# Designing a minibinder for a charged face of arsenate reductase

The site on arsenate reductase posed a chemical problem: how to hold a surface made largely of polar side chains and exposed loop backbone. Acidic residues outnumbered basic ones, and nonpolar surface was limited. Such groups are comfortable in water, so a binder that covers them has to replace the interactions they give up.

Target sequence: MKKKVAFVCIHNSCRSQMAEGWAKKLGSDVLDVYSAGTEDYPEVKPGAVQVMEELDISMSEHRPKLLTDIPNELDILITMGCGVECPHVPTKHREDWGLEDPSGGPIEGFRNTRDIIKGKVEDLITRVKRGEL

Starting design, an 89-residue minibinder: SEREYREFRREFYRFRQELIRRLVRIWRRRRGGRRFDWEDAAEDIKDELGDEEDIEVFRSLGSFDDEIDVSIEDFYRVKRKLERWLARQ

Here is the predicted structure of the unmutated complex.
């Protein structure tokens, strides 16, 4: 039975989009994957698109979404950092990954964030498969 | 008009994302382990772009600034040149 997981940051333009990309690639057997933001934003950051495409992870279907665009009940809610709170979304488990936003910096920052997110997604998937989440 | 500008912004973001995807994939096929770089791409495409103004428009597609700093006319002119170049890859 797949767990509903949402990755959330303010704009759903970078960190949460990379997390969605990794989670869909690595954990689609155990996860139903979503992402969203708390504020409207017009695009996935081009740096995020570039660095995910470098690893053959297509972002062509990815777009920024609001919390109202994803299921209103979740098994797992992951916030990317900056103290984003989603108290109106019922969920069984919440955690914050405390990631810095690479936006506005050099492309290598996007690559570093991409790779950190991979490790956290791998750990998340492992915990789900062990029944810990 | 405001409507015309909103349509331009939508196409700008859509095309930039598609362009990045296409260039990264082209670069991956042609390069043994070297990472995609916008300046290398600018050099490869400079003959199709022609003048310095259009090369700078291409560069601004890769700048990742939040502000769109190109005119509607310049964007669509360069977009057509890039589409021709892409079709030959």
């Amino acid at each position: 039975m797949k767990k509903k997981v949402a990755f959330v940051c303010i704009h759903n333009s970078c960190r949460s989009q990379m997390a969605e990309g990794w989670a869909k690639k690595l954990g689609s057997d155990v996860l139903d994957v979503y992402s969203a933001g708390t504020e409207d934003y017009p695009e996935v950051k081009p740096g995020a698109v570039q660095v995910m495409e470098e690893l053959d992870i297509s972002m062509s279907e990815h777009r920024p979404k609001l919390l109202t665009d994803i299921p209103n009940e979740l098994d797992i809610l992951i916030t990317m950092g900056c103290g984003v709170e989603c108290p109106h979304v019922p969920t069984k488990h919440r955690e914050d990954w405390g990631l810095e936003d690479p936006s506005g910096g050099p492309i290598e920052g996007f690559r570093n964030t991409r790779d950190i997110i991979k490790g956290k997604v791998e750990d998340l998937i492992t915990r789900v498969k062990r029944g810990e989440l | 008009s405001e409507r015309e500008y909103r349509e331009f912004r939508r196409e700008f973001y859509r095309f930039r994302q598609e362009l990045i995807r296409r260039l990264v994939r082209i670069w991956r096929r042609r390069r043994g382990g070297r990472r995609f770089d916008w300046e290398d791409a600018a050099e490869d495409i400079k003959d199709e772009l022609g003048d310095e103004e259009d090369i700078e428009v291409f560069r601004s597609l890769g700048s990742f600034d939040d502000e769109i700093d190109v005119s509607i006319e310049d964007f669509y002119r360069v977009k057509r040149k890039l589409e021709r170049w892409l079709a030959r890859q």

All structures and binding outcomes here were computational predictions, not measurements.

In the starting model, the binder's first helix ran from target P42 and E43, across P46 and V49, to E53 and D56. Binder loops reached target K45 and R111. Each step applied edits to the best design so far, and edit names always refer to the binder.

## 1. Q17M/V24I/R25H/F36Y

Binder Q17 touched target V49 and hydrogen-bonded to the M59 backbone. V24 lay against target E53 and E54, R25 paired with target E53, and F36 rested on target Q50. Relative to the starting design, Q17M/V24I/R25H/F36Y greatly weakened the predicted association. No reliable bound structure emerged. Giving up a hydrogen-bonding amide and a positive charge may have contributed, but no single edit could be blamed.

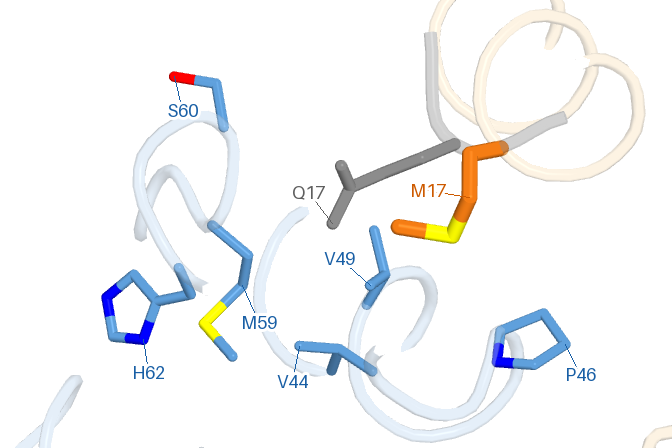
Q17M near target V49, M59 and S60, with the old side chain gray, the new one orange and target residues blue. Throughout, dashed lines are the polar contacts of just the one model drawn; a bond that most other predictions lack is treated as absent in the text.

## 2. G50D

Binder G50 sat in a loop with no lasting target contact. With G50D in place, predicted binding was about the same as before. The aspartate found no partner either, which probably explained the result, although binder Q17 moved its hydrogen bond from the backbone of target M59 to that of V44. The edit was not kept.

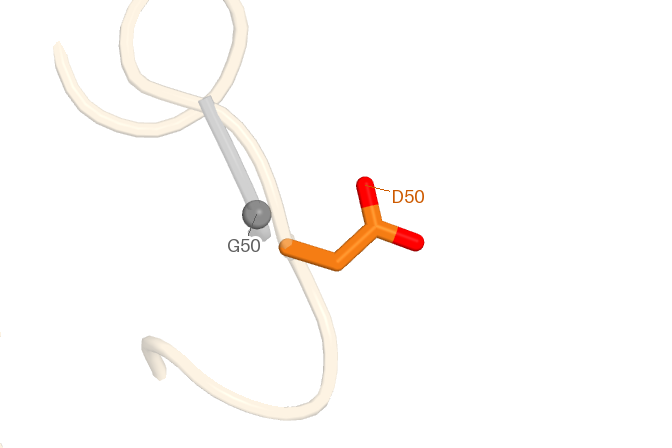
G50D on the binder, with no target residue near enough to be drawn.

## 3. R9M/Y13W/R21Y/D66N

On the first helix, R9 grazed target P42, Y13 covered target P42 and E43, and R21 leaned on target E53. Loop residue D66 hydrogen-bonded to target Y41 and formed a salt bridge with K45. The combined change hurt predicted binding badly, and the binder could not be placed with confidence. Losing the charge opposite target K45 was one possible cause among several.

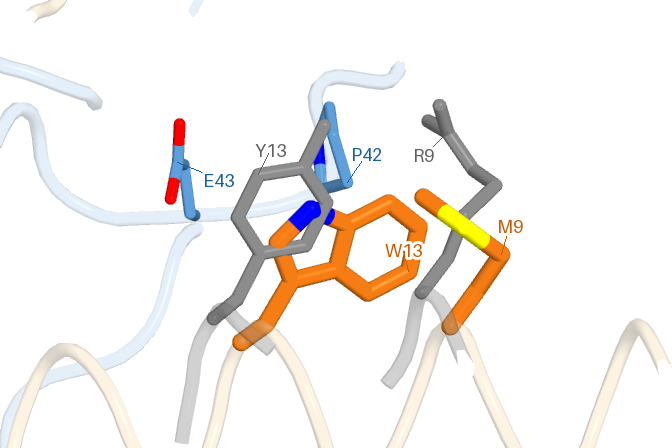
Y13W and R9M beside target P42 and E43.

## 4. R21H

Binder R21 lay against target E53 without forming a salt bridge. Grafting R21H onto the starting design greatly improved its modelled grip. Histidine kept the packing and added a hydrogen bond to target E53, while binder Q17 gained one to the backbone of target H62. A compact ring probably suited this spot better than a long, flexible chain, which loses more freedom on binding. This variant became the best design so far.

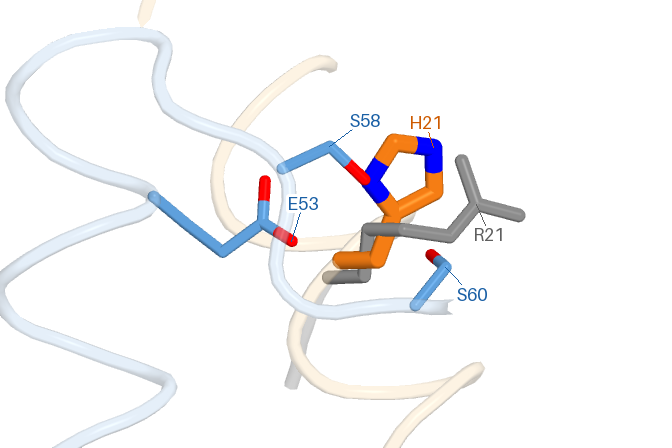
R21H with target E53, S58 and S60.

## 5. Q17H/H21Y/R35E/F64D

Binder Q17 contacted target V49 and the backbone of M59 and H62, and H21 bonded to target E53. R35 paired with target E108 but lay against the like-charged R111. F64 covered target P46, G47 and I107. With all four edits on the binder, predicted affinity increased greatly.

H17 now hydrogen-bonded to the backbone of target M59 and S60, Y21 spanned target E53 and S60, and binder R25 gained a hydrogen bond to target S58. E35 formed a salt bridge with target R111, though it sat near the acidic E54 and E108. D64 paired with target K45, bonded to the G104 backbone and touched F110. Matching acids to the target's basic residues plausibly helped, but this step could not divide the credit. All four edits were carried forward.

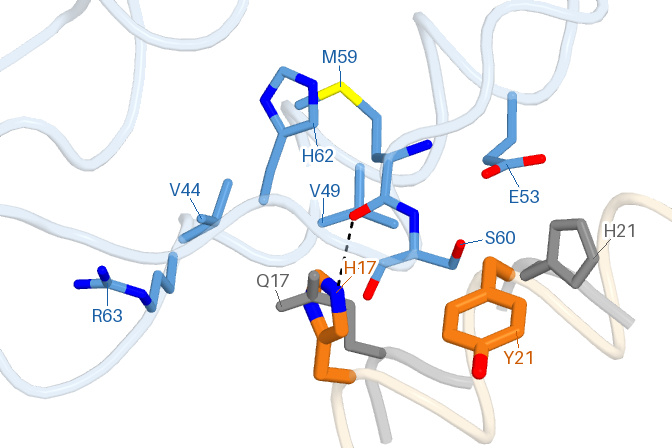
Q17H and H21Y among target V49, E53, M59, S60 and H62.

## 6. F36M

Binder F36 rested on target Q50, and its backbone hydrogen-bonded to target Q50 and E54. The F36M variant was essentially no different from the best design so far in predicted binding. Methionine preserved these contacts, and its backbone also reached target R111. Since the hydrogen bonds came from the main chain, the ring appeared replaceable. F36 was retained.

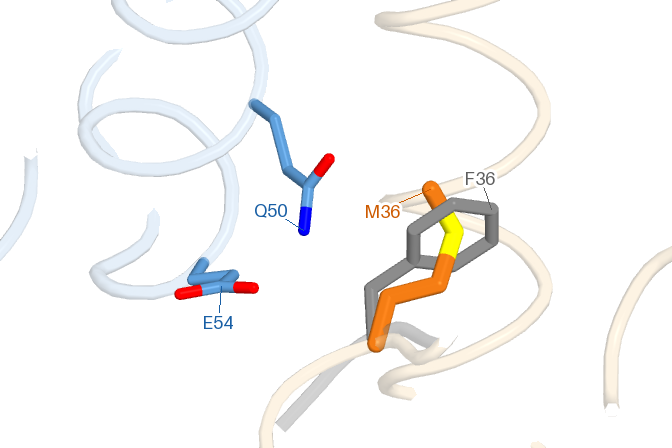
F36M next to target Q50 and E54.

## 7. Y13I/H17S/I20T/Y21S

These edits shrank side chains along the first helix: Y13 over target P42 and E43, H17 at target M59 and S60, I20 on target P46, V49 and Q50, and Y21 against target E53 and S60. Relative to the best design so far, they sharply weakened the computed association. There was no dependable complex to inspect, but the smaller residues probably left too little surface to meet the target.

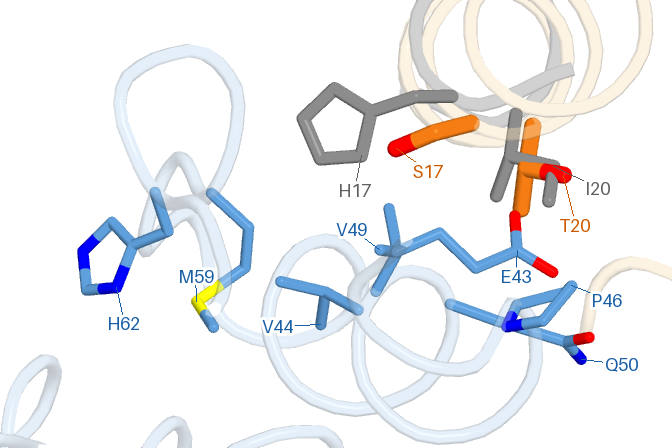
I20T and H17S with target P46, V49, Q50 and M59.

## 8. V24Y

Binder V24 sat in the first helix against target Q50, E53 and E54. With V24Y in place, predicted binding was far weaker, and the binder had no well-defined position on the target. This edit came alone, so the loss could be assigned to it. The likeliest explanation was crowding, with a large ring unable to fit where valine had.

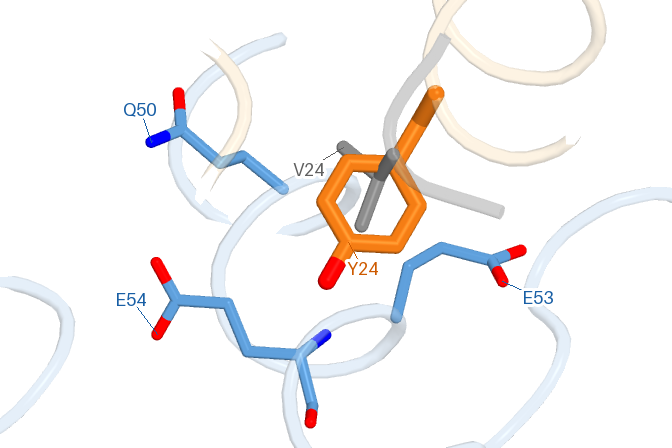
V24Y facing target Q50, E53 and E54.

## 9. H17Q

This edit restored the original glutamine where binder H17 bonded to the backbone of target M59 and S60. The H17Q change hurt predicted binding severely. Glutamine touched target V49 and kept the M59 bond, but let go of S60. Binder Y21 also lost target S60, and binder R25 lost its links to target E53 and S58. The rigid imidazole seemed to seat this whole stretch of helix, suggesting that Q17H had contributed to the gain in step 5.

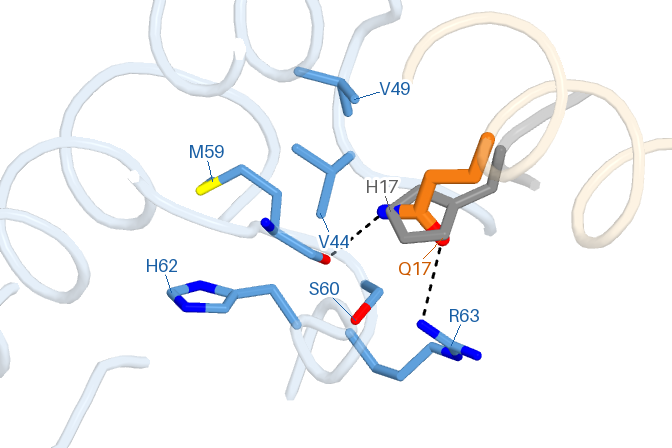
H17Q near target V49, M59 and S60.

## 10. Y21R

Binder Y21 lay across target E53 and S60. Putting Y21R into the best design so far loosened its predicted grip. Arginine kept only the contact with target E53, and hydrogen bonds vanished from binder H17 to target M59, from R25 to target S58, and from R28 to target E53. As in step 4, a ring appeared more useful here than a positive charge, despite the neighbouring acid.

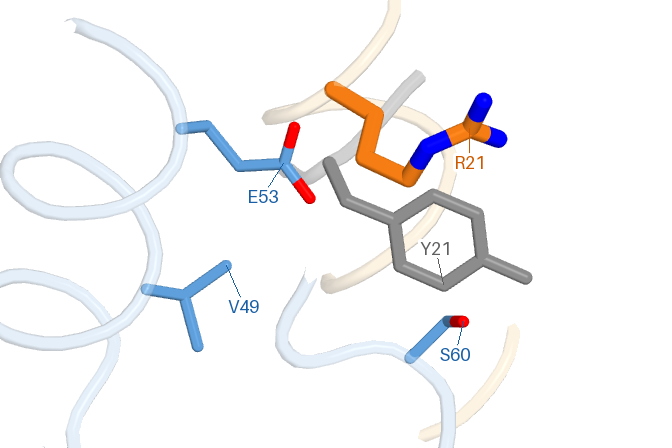
Y21R beside target V49, E53 and S60.

## 11. Y21F

Y21F removed only the hydroxyl from the ring that touched target E53 and S60. Computed affinity roughly matched that of the best design so far. Phenylalanine met the same residues, which suggested that the ring supplied the useful packing and the hydroxyl added little. Tyrosine stayed.

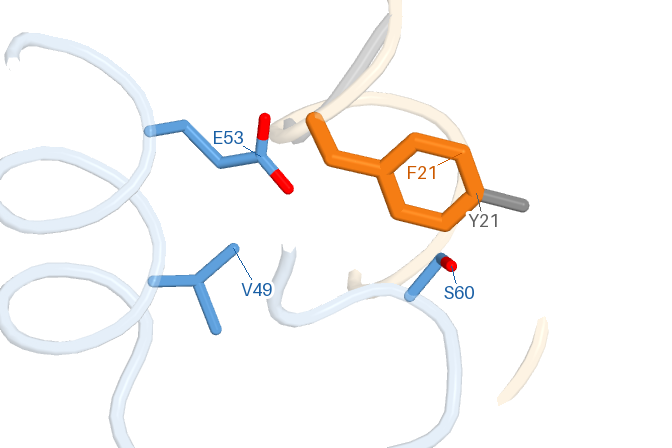
Y21F with target V49, E53 and S60.

## 12. Y13K/R25Y/F36I/D64Y

Binder Y13 covered target P42 and E43, R25 bonded to target E53 and S58, F36 met target Q50 and E54, and D64 engaged target K45, G104 and F110. The variant was predicted to be a much weaker binder than the best design so far. Its placement was uncertain. Removing the charges at both 25 and 64 was a plausible cost, inseparable from the other edits.

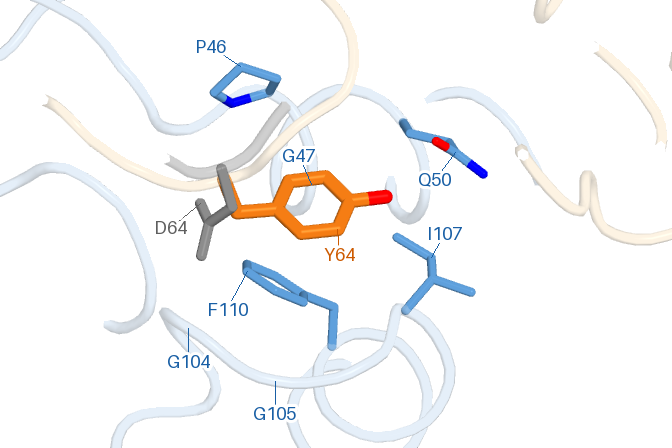
D64Y among target P46, G47, G104, I107 and F110.

## 13. R16Q/R25F/E35K/D64E

Each old residue formed a salt bridge: R16 with target E43, R25 with target E53, E35 with target R111, and D64 with target K45. Together the edits greatly weakened the modelled association, leaving no trustworthy geometry. Poorer charge matching probably contributed, since the arginines became neutral and position 35 took the same sign as its former partner.

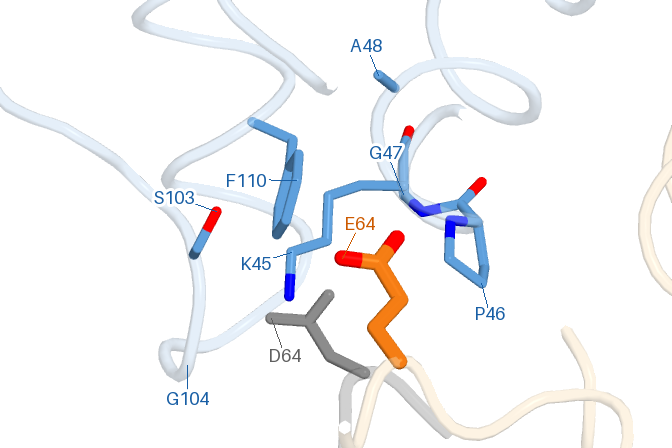
D64E near target K45, G104 and F110, with the variant overlaid on the earlier design's pose.

## 14. R9S/I20K/Y21H/E35H

Binder R9 brushed target P42, I20 covered target P46, V49 and Q50, Y21 touched target E53 and S60, and E35 paired with target R111. With these edits in place, binding was expected to be far weaker. No convincing complex formed in the model. I20K was a reasonable suspect, because burying a charge against proline and valine is costly, but its effect was not isolated.

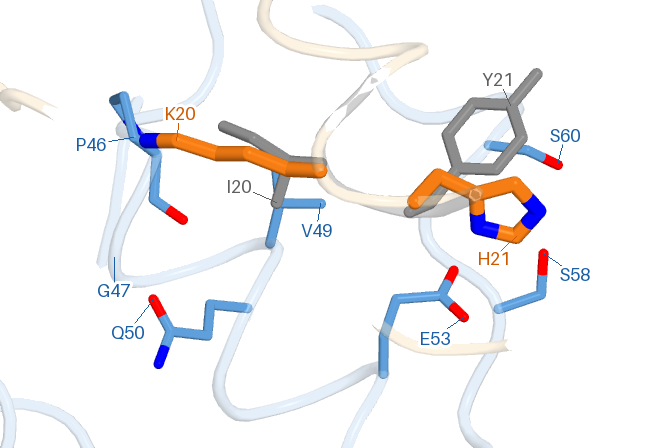
I20K and Y21H near target P46, V49, E53 and S60, with the variant overlaid on the earlier design's pose.

## 15. Y13H/Y21F/R25M/D66E

Binder Y13 rested on target P42 and E43, and Y21 on target E53 and S60. R25 bonded to target E53 and S58, and D66 to target Y41 and K45. The combined change did great harm to predicted binding.

H13 hydrogen-bonded to target E43, but F21 only skimmed target E53, M25 had no stable partner, and E66 merely touched target Y41. Binder H17 lost its bonds to the target backbone. Since Y21F alone had been neutral, the other edits or their combination were the likelier cause, perhaps through the lost salt bridges.

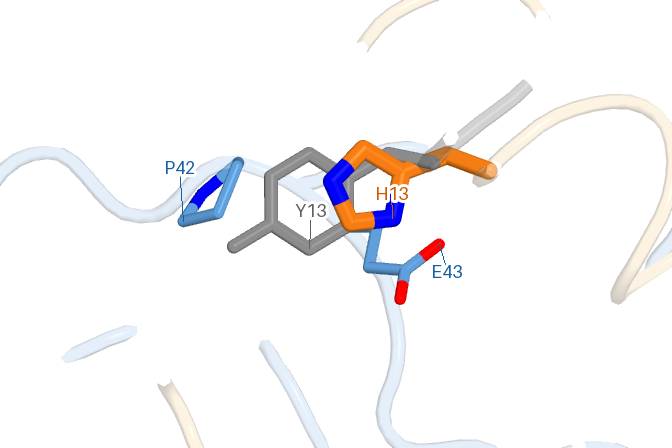
Y13H beside target P42 and E43.

## 16. R9K/E35D/F36Y/D64E

Each edit stayed within a chemical family. Binder R9 grazed target P42, E35 paired with target R111, F36 lay on target Q50, and D64 engaged target K45, G104 and F110. Grafting the set onto the best design so far greatly loosened its predicted grip, and the bound arrangement was unresolved. Every charge was preserved, so side-chain length or shape probably mattered, though no contacts showed where.

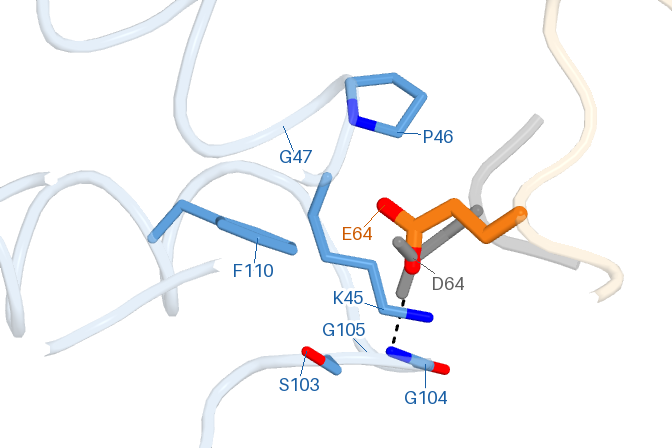
D64E with target K45, S103, G104 and F110.

## 17. E35D

Binder E35 formed a salt bridge with target R111 while lying near target E54 and E108. With E35D on the binder, predicted affinity was about level with the best design so far. The shorter acid still reached target R111 and also touched E54. Either length seemed adequate, so E35D by itself was unlikely to explain step 16. The edit was not adopted.

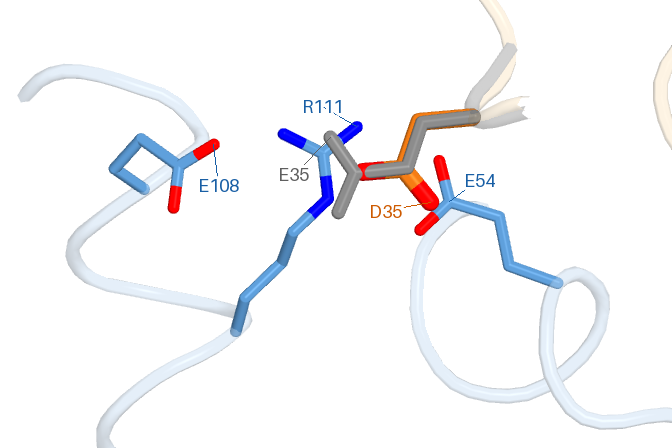
E35D among target E54, E108 and R111.

## 18. Y13L/I20M/F36M/D66L

Binder Y13 touched target P42 and E43, I20 covered target P46, V49 and Q50, F36 met target Q50 and E54, and D66 bonded to target Y41 and K45. This variant was computed to be a far weaker binder. It shifted on the target, and none of the new residues held a lasting contact. Binder R16 also left target P46, and D64 lost its bond to target G104. Nonpolar character alone apparently could not replace the original shapes and charge, although F36M had been tolerated by itself.

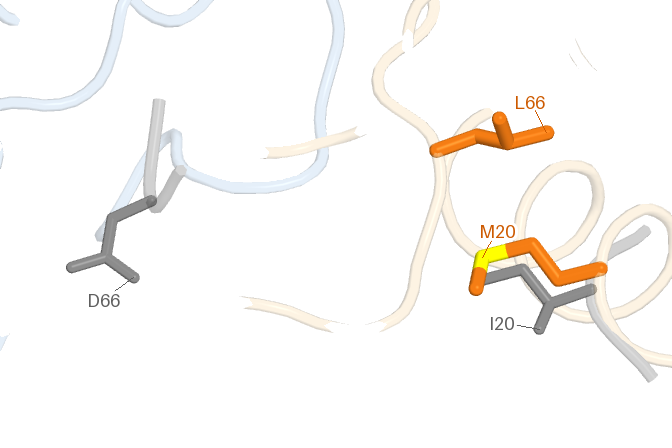
I20M and D66L, with the old binder overlaid on the variant's pose and no target residue near enough to be drawn.

## 19. R9Q/Y13T/Y21R/D66N

Binder R9 brushed target P42, Y13 covered target P42 and E43, Y21 spanned target E53 and S60, and D66 bonded to target Y41 and K45. Relative to the best design so far, the edits greatly weakened the predicted association.

Q9 made no regular contact, T13 touched only target E43, and N66 touched target Y41 without pairing with K45. R21 still met target E53 and S60, but binder H17 traded target M59 and S60 for E43 and V44. Y21R alone had already been unfavourable, and the lost salt bridge and reduced packing may have added to the cost.

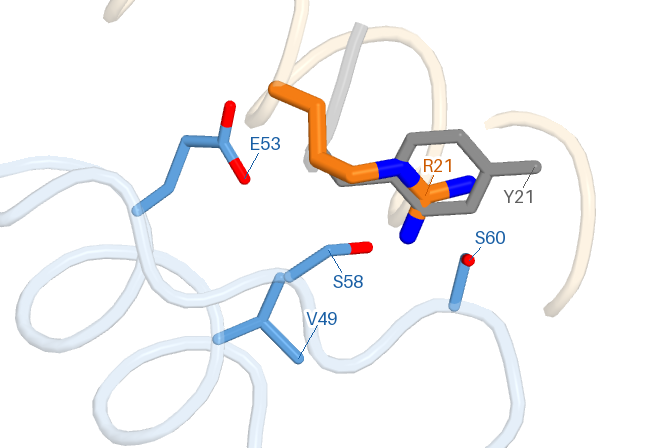
Y21R near target V49, E53, S58 and S60.

## The best design

The best design overall came from step 5 and was predicted to bind far better than the start, with a confidently modelled interface. It carried Q17H/R21Y/R35E/F64D, position 21 having passed through histidine.

Final sequence: SEREYREFRREFYRFRHELIYRLVRIWRRRRGGREFDWEDAAEDIKDELGDEEDIEVFRSLGSDDDEIDVSIEDFYRVKRKLERWLARQ

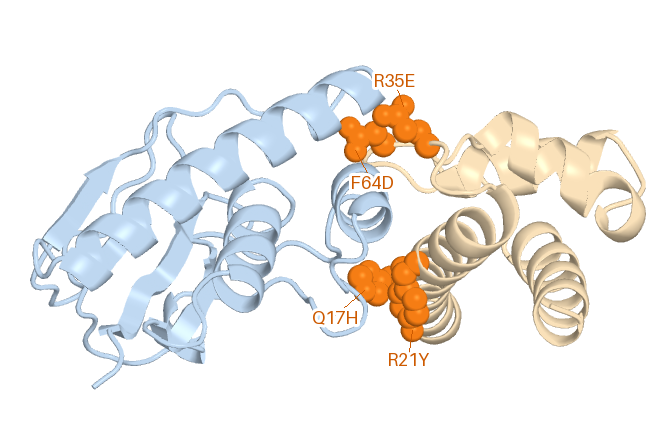
The final complex, with the target pale blue, the binder pale orange and side chains that differ from the start as orange spheres.

## What this target wanted from a binder

The predictions favored a closely fitted helix flanked by acidic loop residues. Single edits gave the firmest lessons: histidine at binder position 17 to bond with the backbone of target M59 and S60, a ring such as tyrosine or phenylalanine at 21 against target E53, and a small side chain such as valine at 24.

Other preferences rested on modelled contacts and grouped edits, and were less certain. Binder Y13 and I20 covered the surface around target P42, P46 and V49. Binder R16, R25 and R28 paired with target E43, E53 and D56 respectively, and binder W38 hydrogen-bonded to target Q50. Aspartates at binder positions 64 and 66 shared target K45. There was some freedom in the other loop, where either acid served at 35 opposite target R111, and phenylalanine or methionine at 36.

The predictions argued against glutamine at 17, arginine at 21 and a bulky ring at 24. More tentatively, they discouraged placing a charge at 20, shrinking several helix contacts at once, or removing salt bridges. Even a set of edits that preserved every charge fared poorly, so the favored side chains seemed to need a matching shape as well as a matching charge.